# Minibinder design against mitochondrial methylmalonyl-CoA epimerase

The target was mitochondrial methylmalonyl-CoA epimerase from Protostomia.

Target sequence: MLGKLNHVAIACSDLDKTAKFYRDLGVKVSETVPLPEHGVYTVFVNFGNTKIELLKPYGDKSPIEGFLKKNKDGGIHHVCIEVPKIEEAMKKVKEMGVRTLTETTKIGAHGKPVVFLHPKDCGGVLVELEQE

Starting binder sequence: SEIEEKLSKMSPAARELAEKLIEEFKNNKSFQFMAWIMADMYLDFEAEEEDGEYVNEYGISEEELAQIQKVLNLFWDLRQEAEKQNQ

Folding the sequences together gives this model.
């Protein structure tokens, strides 16, 4: 029913230091990329089977500022799980009593249908389901 | 409009927050921006208030946040439809 873990997103208090940590371990680490429409800078740490997405705020109204105020050293912000058939996955999670943040899927940043699950129904973590 | 009707039914605090967020989204913020903001607001509730009701830093209930979520989803959908008509 589920595919692979696409990424784990980590909000960082110090993006450059965290990126250097993984680079020093010998992991493939991308350059820092600004995403103004999402209000963040990103770095990808690629393990081959999945990736870590490192985030820090971009601009004055970044959507992760609140998270970082509550988690001053940073932490896991969200996880993205691929699913083979997102409409079936959404139906299944709703049958399990898990709320979604939208009533329908939306097109995500990768051009594929996504749905976000209510974090209070997912152990306190924001979960994104993304169509393979 | 349907958005104005929904806003008129909200408490003053919830309406103010909803209107602020709608204004933010008029500046072409992505859907991910909205989802991340809503998740943060849902997680910003204190456990065990004096009367057992959870509130966030904006002074609104979780039920009021759900009302805001629905209005933001509607706003996003209407904007996407308007963009299709202009193509």
């Amino acid at each position: 029913m589920l595919g692979k873990l696409n990424h784990v997103a980590i909000a960082c208090s110090d993006l450059d230091k965290t990126a250097k940590f993984y680079r020093d371990l010998g992991v493939k680490v991308s350059e820092t990329v600004p995403l103004p429409e999402h209000g963040v800078y990103t770095v990808f740490v690629n393990f081959g089977n999945t990736k870590i997405e490192l985030l820090k705020p971009y601009g004055d109204k970044s959507p992760i500022e609140g998270f970082l105020k509550k988690n001053k050293d940073g932490g896991i912000h969200h996880v993205c799980i691929e699913v083979p058939k997102i409409e079936e996955a959404m139906k299944k999670v709703k049958e399990m009593g898990v709320r979604t943040l939208t009533e329908t899927t939306k097109i995500g940043a990768h051009g594929k249908p996504v749905v976000f699950l209510h974090p209070k129904d997912c152990g306190g973590v924001l979960v994104e389901l993304e169509q393979e | 409009s349907e958005i104005e009707e929904k806003l008129s039914k909200m408490s003053p605090a919830a309406r103010e927050l909803a209107e602020k967020l709608i204004e933010e989204f008029k500046n072409n913020k992505s859907f991910q921006f909205m989802a991340w903001i809503m998740a943060d607001m849902y997680l910003d509730f204190e456990a065990e208030e004096e009367d057992g009701e959870y509130v966030n830093e904006y002074g609104i209930s979780e039920e009021e946040l759900a009302q805001i979520q629905k209005v933001l989803n509607l706003f996003w959908d209407l904007r996407q439809e308007a963009e299709k008509q202009n193509q």

None of these binders was made or assayed, and every structure and binding effect described is a prediction.

## Trial 1: F31Q+A39M+Y42V

The binder mutations F31Q+A39M+Y42V were predicted to impair binding severely, leaving the starting design as the incumbent. Originally, F31 lay against target T102, K106 and F116, A39 against target P119 and L126, and Y42 against target L101 and H118. The variant could not be placed reliably. Removing aromatic rings from helix 3 or crowding the alanine's site could each have been responsible.

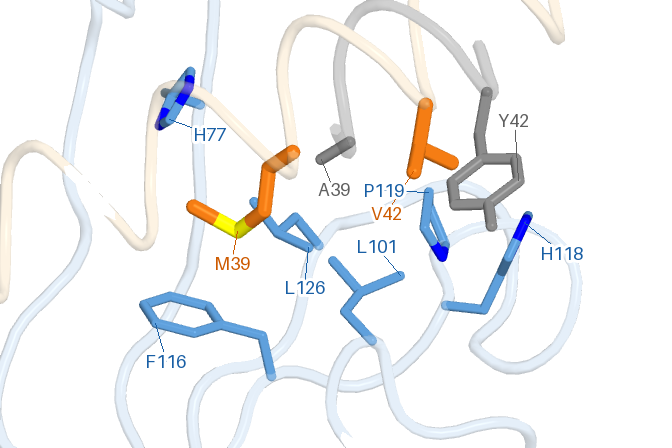
A39M and Y42V near target L101, H118, P119 and L126, with old side chains in gray, new ones in orange and target residues in blue. Each close-up shows one of several predicted models, with close polar atoms joined by dashes; only those that persist from model to model count as bonds in the text.

## Trial 2: Q32R+F33I

Q32R+F33I was computed to be highly unfavorable and was dropped. In the incumbent, Q32 touched target H38, G108 and A109, while its helix 3 neighbor F33 rested on target K61 and P63. Again no dependable binding geometry emerged, so a poor fit for the long, positive arginine and the loss of the ring's flat surface were only possible explanations.

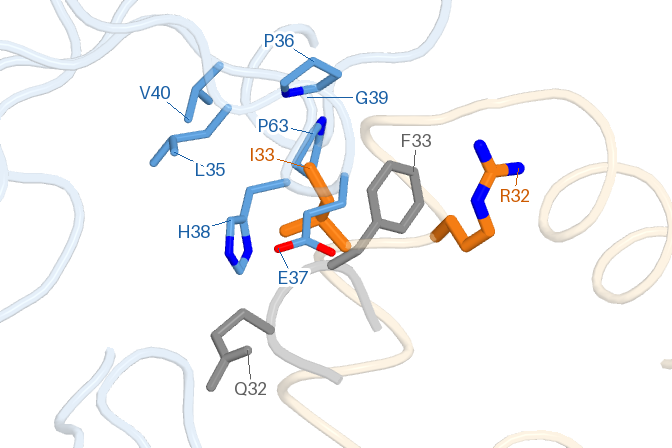
Q32R and F33I, overlaid on the incumbent's pose, near target E37, H38, G39 and P63.

## Trial 3: F33Y+V55T

F33Y+V55T was predicted to improve binding and became the incumbent. Y33 kept the contact with target P63, reached target H38 and G39, and hydrogen-bonded to the backbone of target K61, although binder E62 lost its salt bridge to target K120. Binder loop position 55 made no lasting contact before or after. The tyrosine, adding a hydroxyl while retaining the ring, was the likelier contributor, but it was not tested alone.

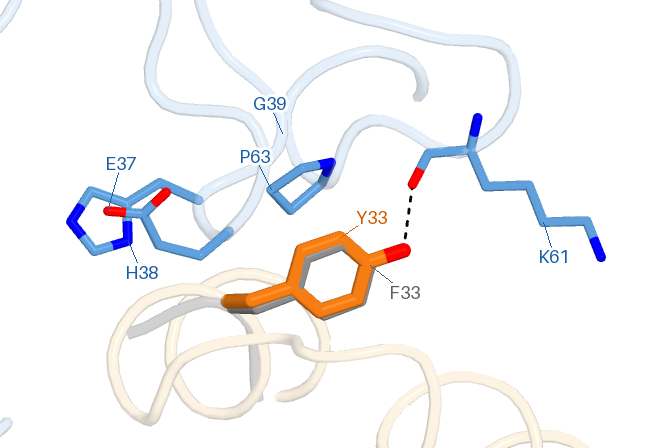
F33Y beside target H38, G39, K61 and P63.

## Trial 4: L43D

With L43D, the design was predicted to bind far worse, so leucine stayed. On helix 3, L43 had nestled against target P119 and G124, whereas the aspartate only grazed target K70. Binder E62 also lost its salt bridge to target R99, and binder N73 its hydrogen bond to the backbone of target L101. This single mutation suggested that the proline and glycine surface needed nonpolar cover, which a short, charged side chain could not supply.

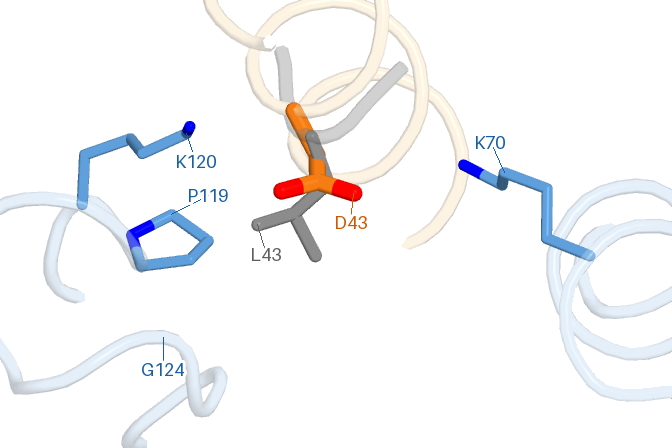
L43D with target K70, P119, K120 and G124.

## Trial 5: Y33L+K70F

Y33L+K70F was predicted to impair binding greatly and was discarded. Of the tyrosine's partners, leucine retained only target P63. Binder E24 lost its salt bridge to target K61, and binder S30 its backbone hydrogen bond with target E37. Binder position 70, on helix 4, merely brushed target E103 with either side chain, so the missing ring and hydroxyl at 33 seemed the more plausible cause.

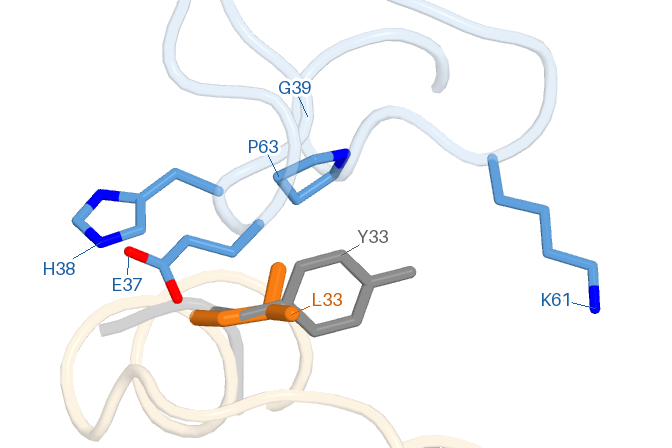
Y33L near target E37, H38, G39, K61 and P63.

## Trial 6: E24N+Q32D+W76Y

E24N+Q32D+W76Y was computed to be favorable, and all three mutations were carried forward. D32 stayed against target F116 and exchanged glutamine's contacts with target H38, G108 and A109 for a hydrogen bond to the A109 backbone. A carboxylate is a good acceptor for a backbone amide, which may have offset the nearby negative charge of target E128.

On helix 2, N24 replaced the salt bridge to target K61 with a hydrogen bond. On helix 4, Y76 gave up tryptophan's contact with target K106 and only skimmed target I107. The individual contributions could not be separated.

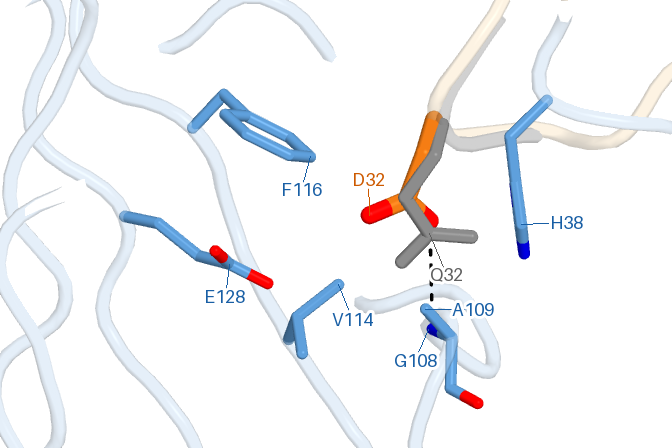
Q32D among target H38, G108, A109, F116 and E128.

## Trial 7: F31Y+W36M+N73D

The F31Y+W36M+N73D variant was predicted to bind better and took over as the incumbent. Y31 preserved the ring's contacts with target T102, K106, V114 and F116, adding hydrogen bonds to T102 and the F116 backbone. On helix 4, D73 traded asparagine's bond to the target L101 backbone for one to the E103 backbone, touched target T102 and formed a salt bridge with target K106.

M36 kept target P63 and H77 but relinquished tryptophan's reach to target V40, L55, I64, H78 and F116. Binder N24 also lost its hold on target K61. The new polar pairings may have outweighed these losses, or the flexible methionine may have let helix 3 settle more comfortably.

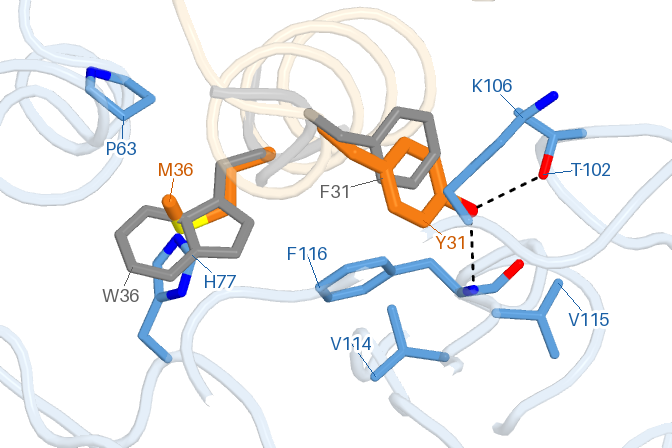
W36M and F31Y with target P63, H77, T102, K106, V114 and F116.

## Trial 8: N28D+M36I+A39S

N28D+M36I+A39S was predicted to impair binding and was not kept. Binder loop residue 28 remained at the fringe of target E37, I36 still met target P63 and H77, and S39 still met target P119 and L126. Binder Q69 lost a hydrogen bond to the target T100 backbone, but the contacts explained little. A branched residue within the helix or a hydroxyl on a nonpolar patch might have carried a cost.

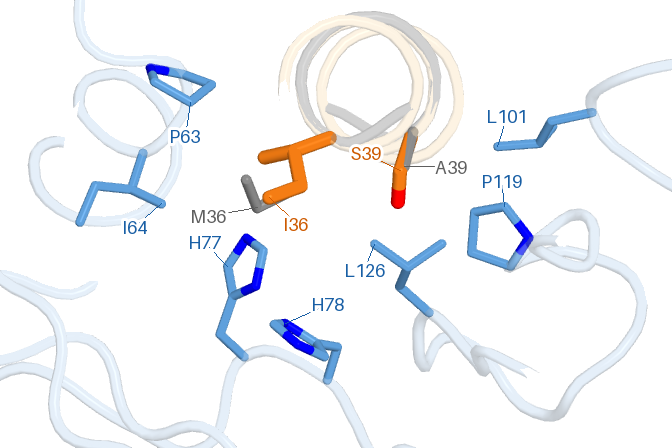
M36I and A39S near target P63, H77, P119 and L126.

## Trial 9: Y31T+D32K+Y33Q

Y31T+D32K+Y33Q was computed to be strongly unfavorable, and the incumbent stood. K32 formed salt bridges with target E53 and E128 and a hydrogen bond to target H78, in place of the bond to target A109. However, T31 retained only target K106, Q33 lost target G39 and K61, and binder S30 separated from target E37. Better charge pairing apparently could not compensate for losing the tyrosines and the surrounding backbone hydrogen bonds.

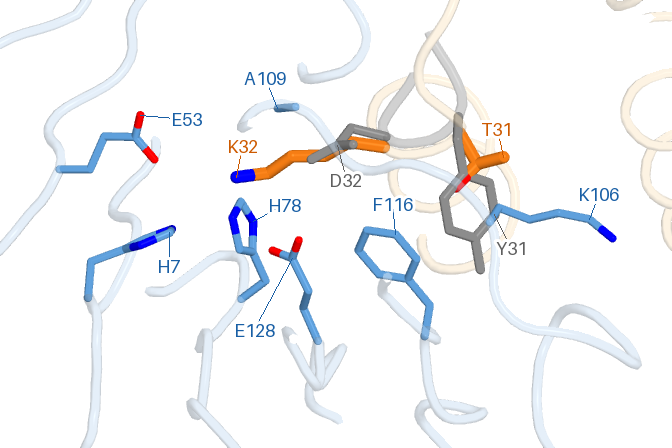
D32K and Y31T with target E53, H78, K106, F116 and E128.

## Trial 10: S30Y

S30Y alone was predicted to impair binding, so serine was retained. In the loop before helix 3, S30 had hydrogen-bonded to target H38 and the backbone of target E37. Tyrosine lost those bonds and lay against target H38, G108 and A109. Binder N24 regained its bond to target K61, but binder Y31 lost its bonds to target T102 and F116, suggesting that bulk here disturbed the neighboring residue too.

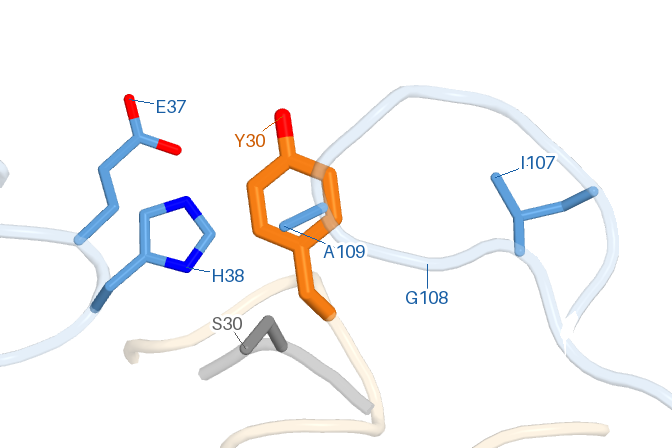
S30Y beside target E37, H38, G108 and A109.

## Trial 11: I37V+Y76F+D77P

The design carrying I37V+Y76F+D77P was predicted to bind much worse and was set aside. V37 still touched target P63, and F76 rested on target K106, as Y76 by then did. Proline removed the salt bridge from binder D77 to that lysine, and binder Q69 lost its bond to target T100. Since proline lacks the amide hydrogen a helix relies on, it may also have distorted helix 4.

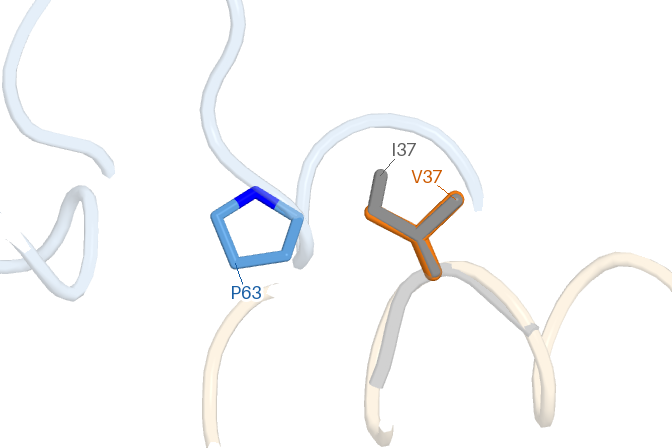
I37V next to target P63.

## Trial 12: Q69M

Q69M was predicted to improve binding and was adopted into the incumbent. On helix 4, glutamine had touched target L101 and hydrogen-bonded to the backbones of target T100 and L101. Methionine made no persistent target contact, but binder M38 now leaned on L101. The benefit may therefore have been indirect, through better nonpolar packing or a lower cost of stripping water from this position.

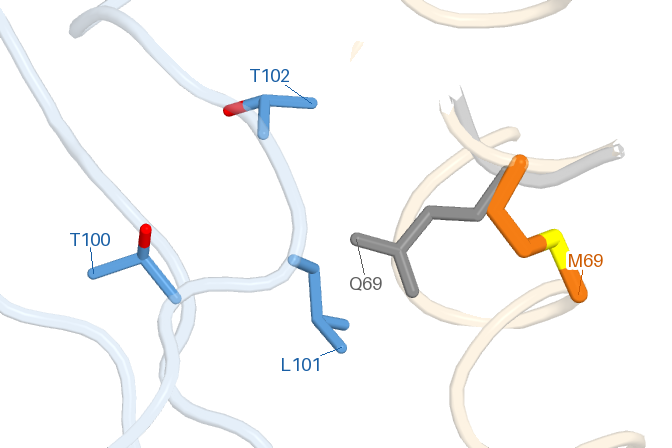
Q69M with target T100, L101 and T102.

## Trial 13: N24H+D44L

N24H+D44L was computed to be unfavorable and was rejected. Histidine made fuller contact with target K61 than asparagine had. On helix 3, L44 stayed against target K70 but could not reproduce aspartate's salt bridge, and binder Y31 lost its bond to the target F116 backbone. The missing charge pair was a reasonable explanation, though not an isolated one.

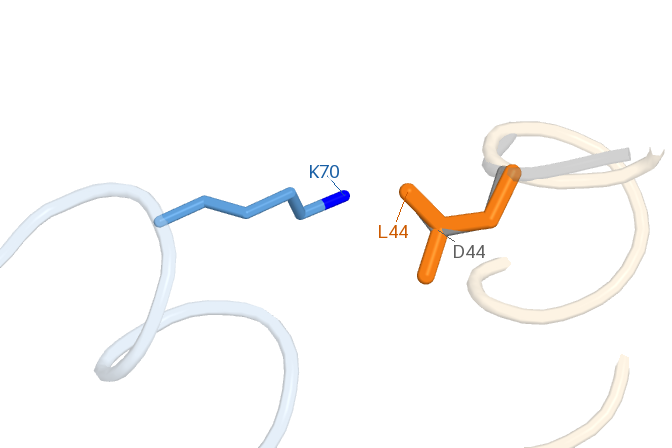
D44L beside target K70.

## Trial 14: Y33F+M36W+M38V

Y33F+M36W+M38V was predicted to impair binding sharply, leaving the incumbent unchanged. F33 kept the ring contacts but lost the hydrogen bond to the target K61 backbone, while V38 still touched target L101. W36 recovered its broad footprint, including target V40, L55, I64, H78 and F116. That larger footprint was evidently not enough, and the missing hydroxyl, tryptophan's bulk or the shorter valine could each have contributed to the decline.

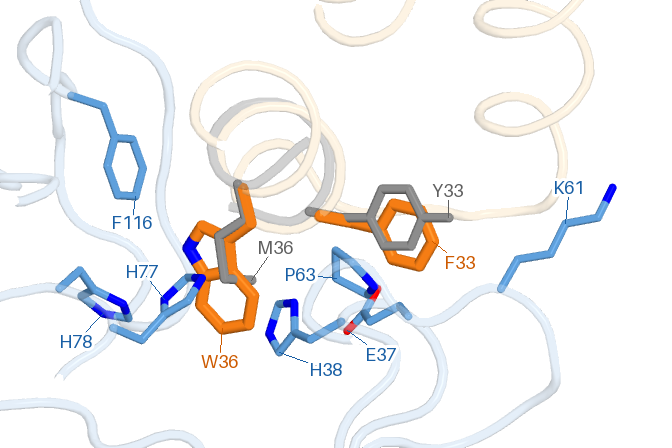
M36W and Y33F among target H38, K61, P63, H77, H78 and F116.

## Trial 15: D32I+D73S

With D32I+D73S, the design was predicted to bind worse, and both aspartates stayed. I32 kept contact with target H38 and F116 and removed the like charge near target E128, but forfeited the bond to target A109. S73 replaced the salt bridge to target K106 with a hydrogen bond and lost the target E103 backbone. Binder Y31 also lost its bond to target F116. These losses presumably outweighed gains elsewhere, including a salt bridge from binder E62 to target R99.

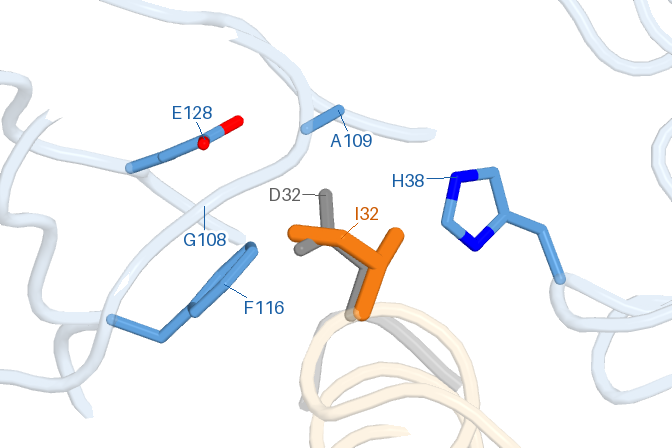
D32I near target H38, A109, F116 and E128.

## Trial 16: Y31T+Y33I+Y42H

Y31T+Y33I+Y42H was computed to be very unfavorable and was not carried forward. T31 touched target K106 and bonded to the target I107 backbone but abandoned target T102, V114 and F116. I33 lost target G39 and K61. H42 left target L101 while hydrogen-bonding to target H118 and, through its own backbone, target K120. As in trial 9, binder S30 detached from target E37, suggesting that Y31 and Y33 helped position that loop.

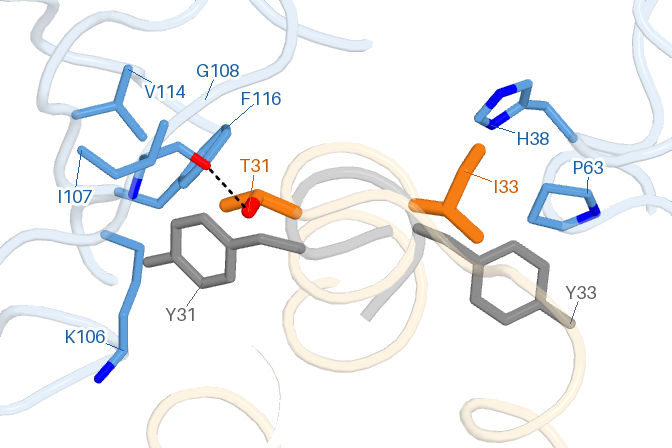
Y31T and Y33I with target H38, P63, K106, I107 and F116.

## Final design: E24N+F31Y+Q32D+F33Y+W36M+V55T+Q69M+N73D+W76Y

The incumbent from trial 12 was the best overall. It was predicted to bind far better than the starting design, with a confidently modelled interface.

Final binder sequence: SEIEEKLSKMSPAARELAEKLIENFKNNKSYDYMAMIMADMYLDFEAEEEDGEYTNEYGISEEELAQIMKVLDLFYDLRQEAEKQNQ

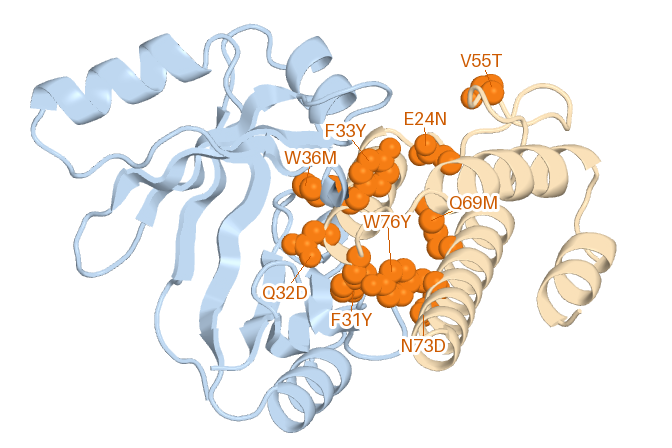
The final complex, with the target in pale blue, the binder in pale orange and side chains that differ from the start as orange spheres.

The predictions favored an interface carried by binder helix 3 and the loop entering it. Position 30 suited a small hydrogen-bonding residue facing target E37 and H38. Tyrosines at 31 and 33 combined ring contacts with bonds to the target backbone, and aspartate at 32 reached the backbone of target A109. Farther along, the favored design presented nonpolar side chains: M36 and I37 at target P63, M38 and the Y42 ring at target L101, and A39 and L43 at target P119. Acidic residues met the target's lysines, with binder D40 and D44 at K70, and D73 and D77 of helix 4 at K106. Methionine was preferred to glutamine at binder position 69 despite making no lasting contact.

The clearest predicted liabilities, each tested alone, were aspartate at binder position 43 and a bulky tyrosine at 30. Combined mutations also argued against removing the rings at 31 and 33, neutralizing the lysine-facing acids, or placing proline in helix 4. Variants that added contacts while giving up the backbone hydrogen bonds around binder positions 30 to 33 were consistently predicted to bind worse.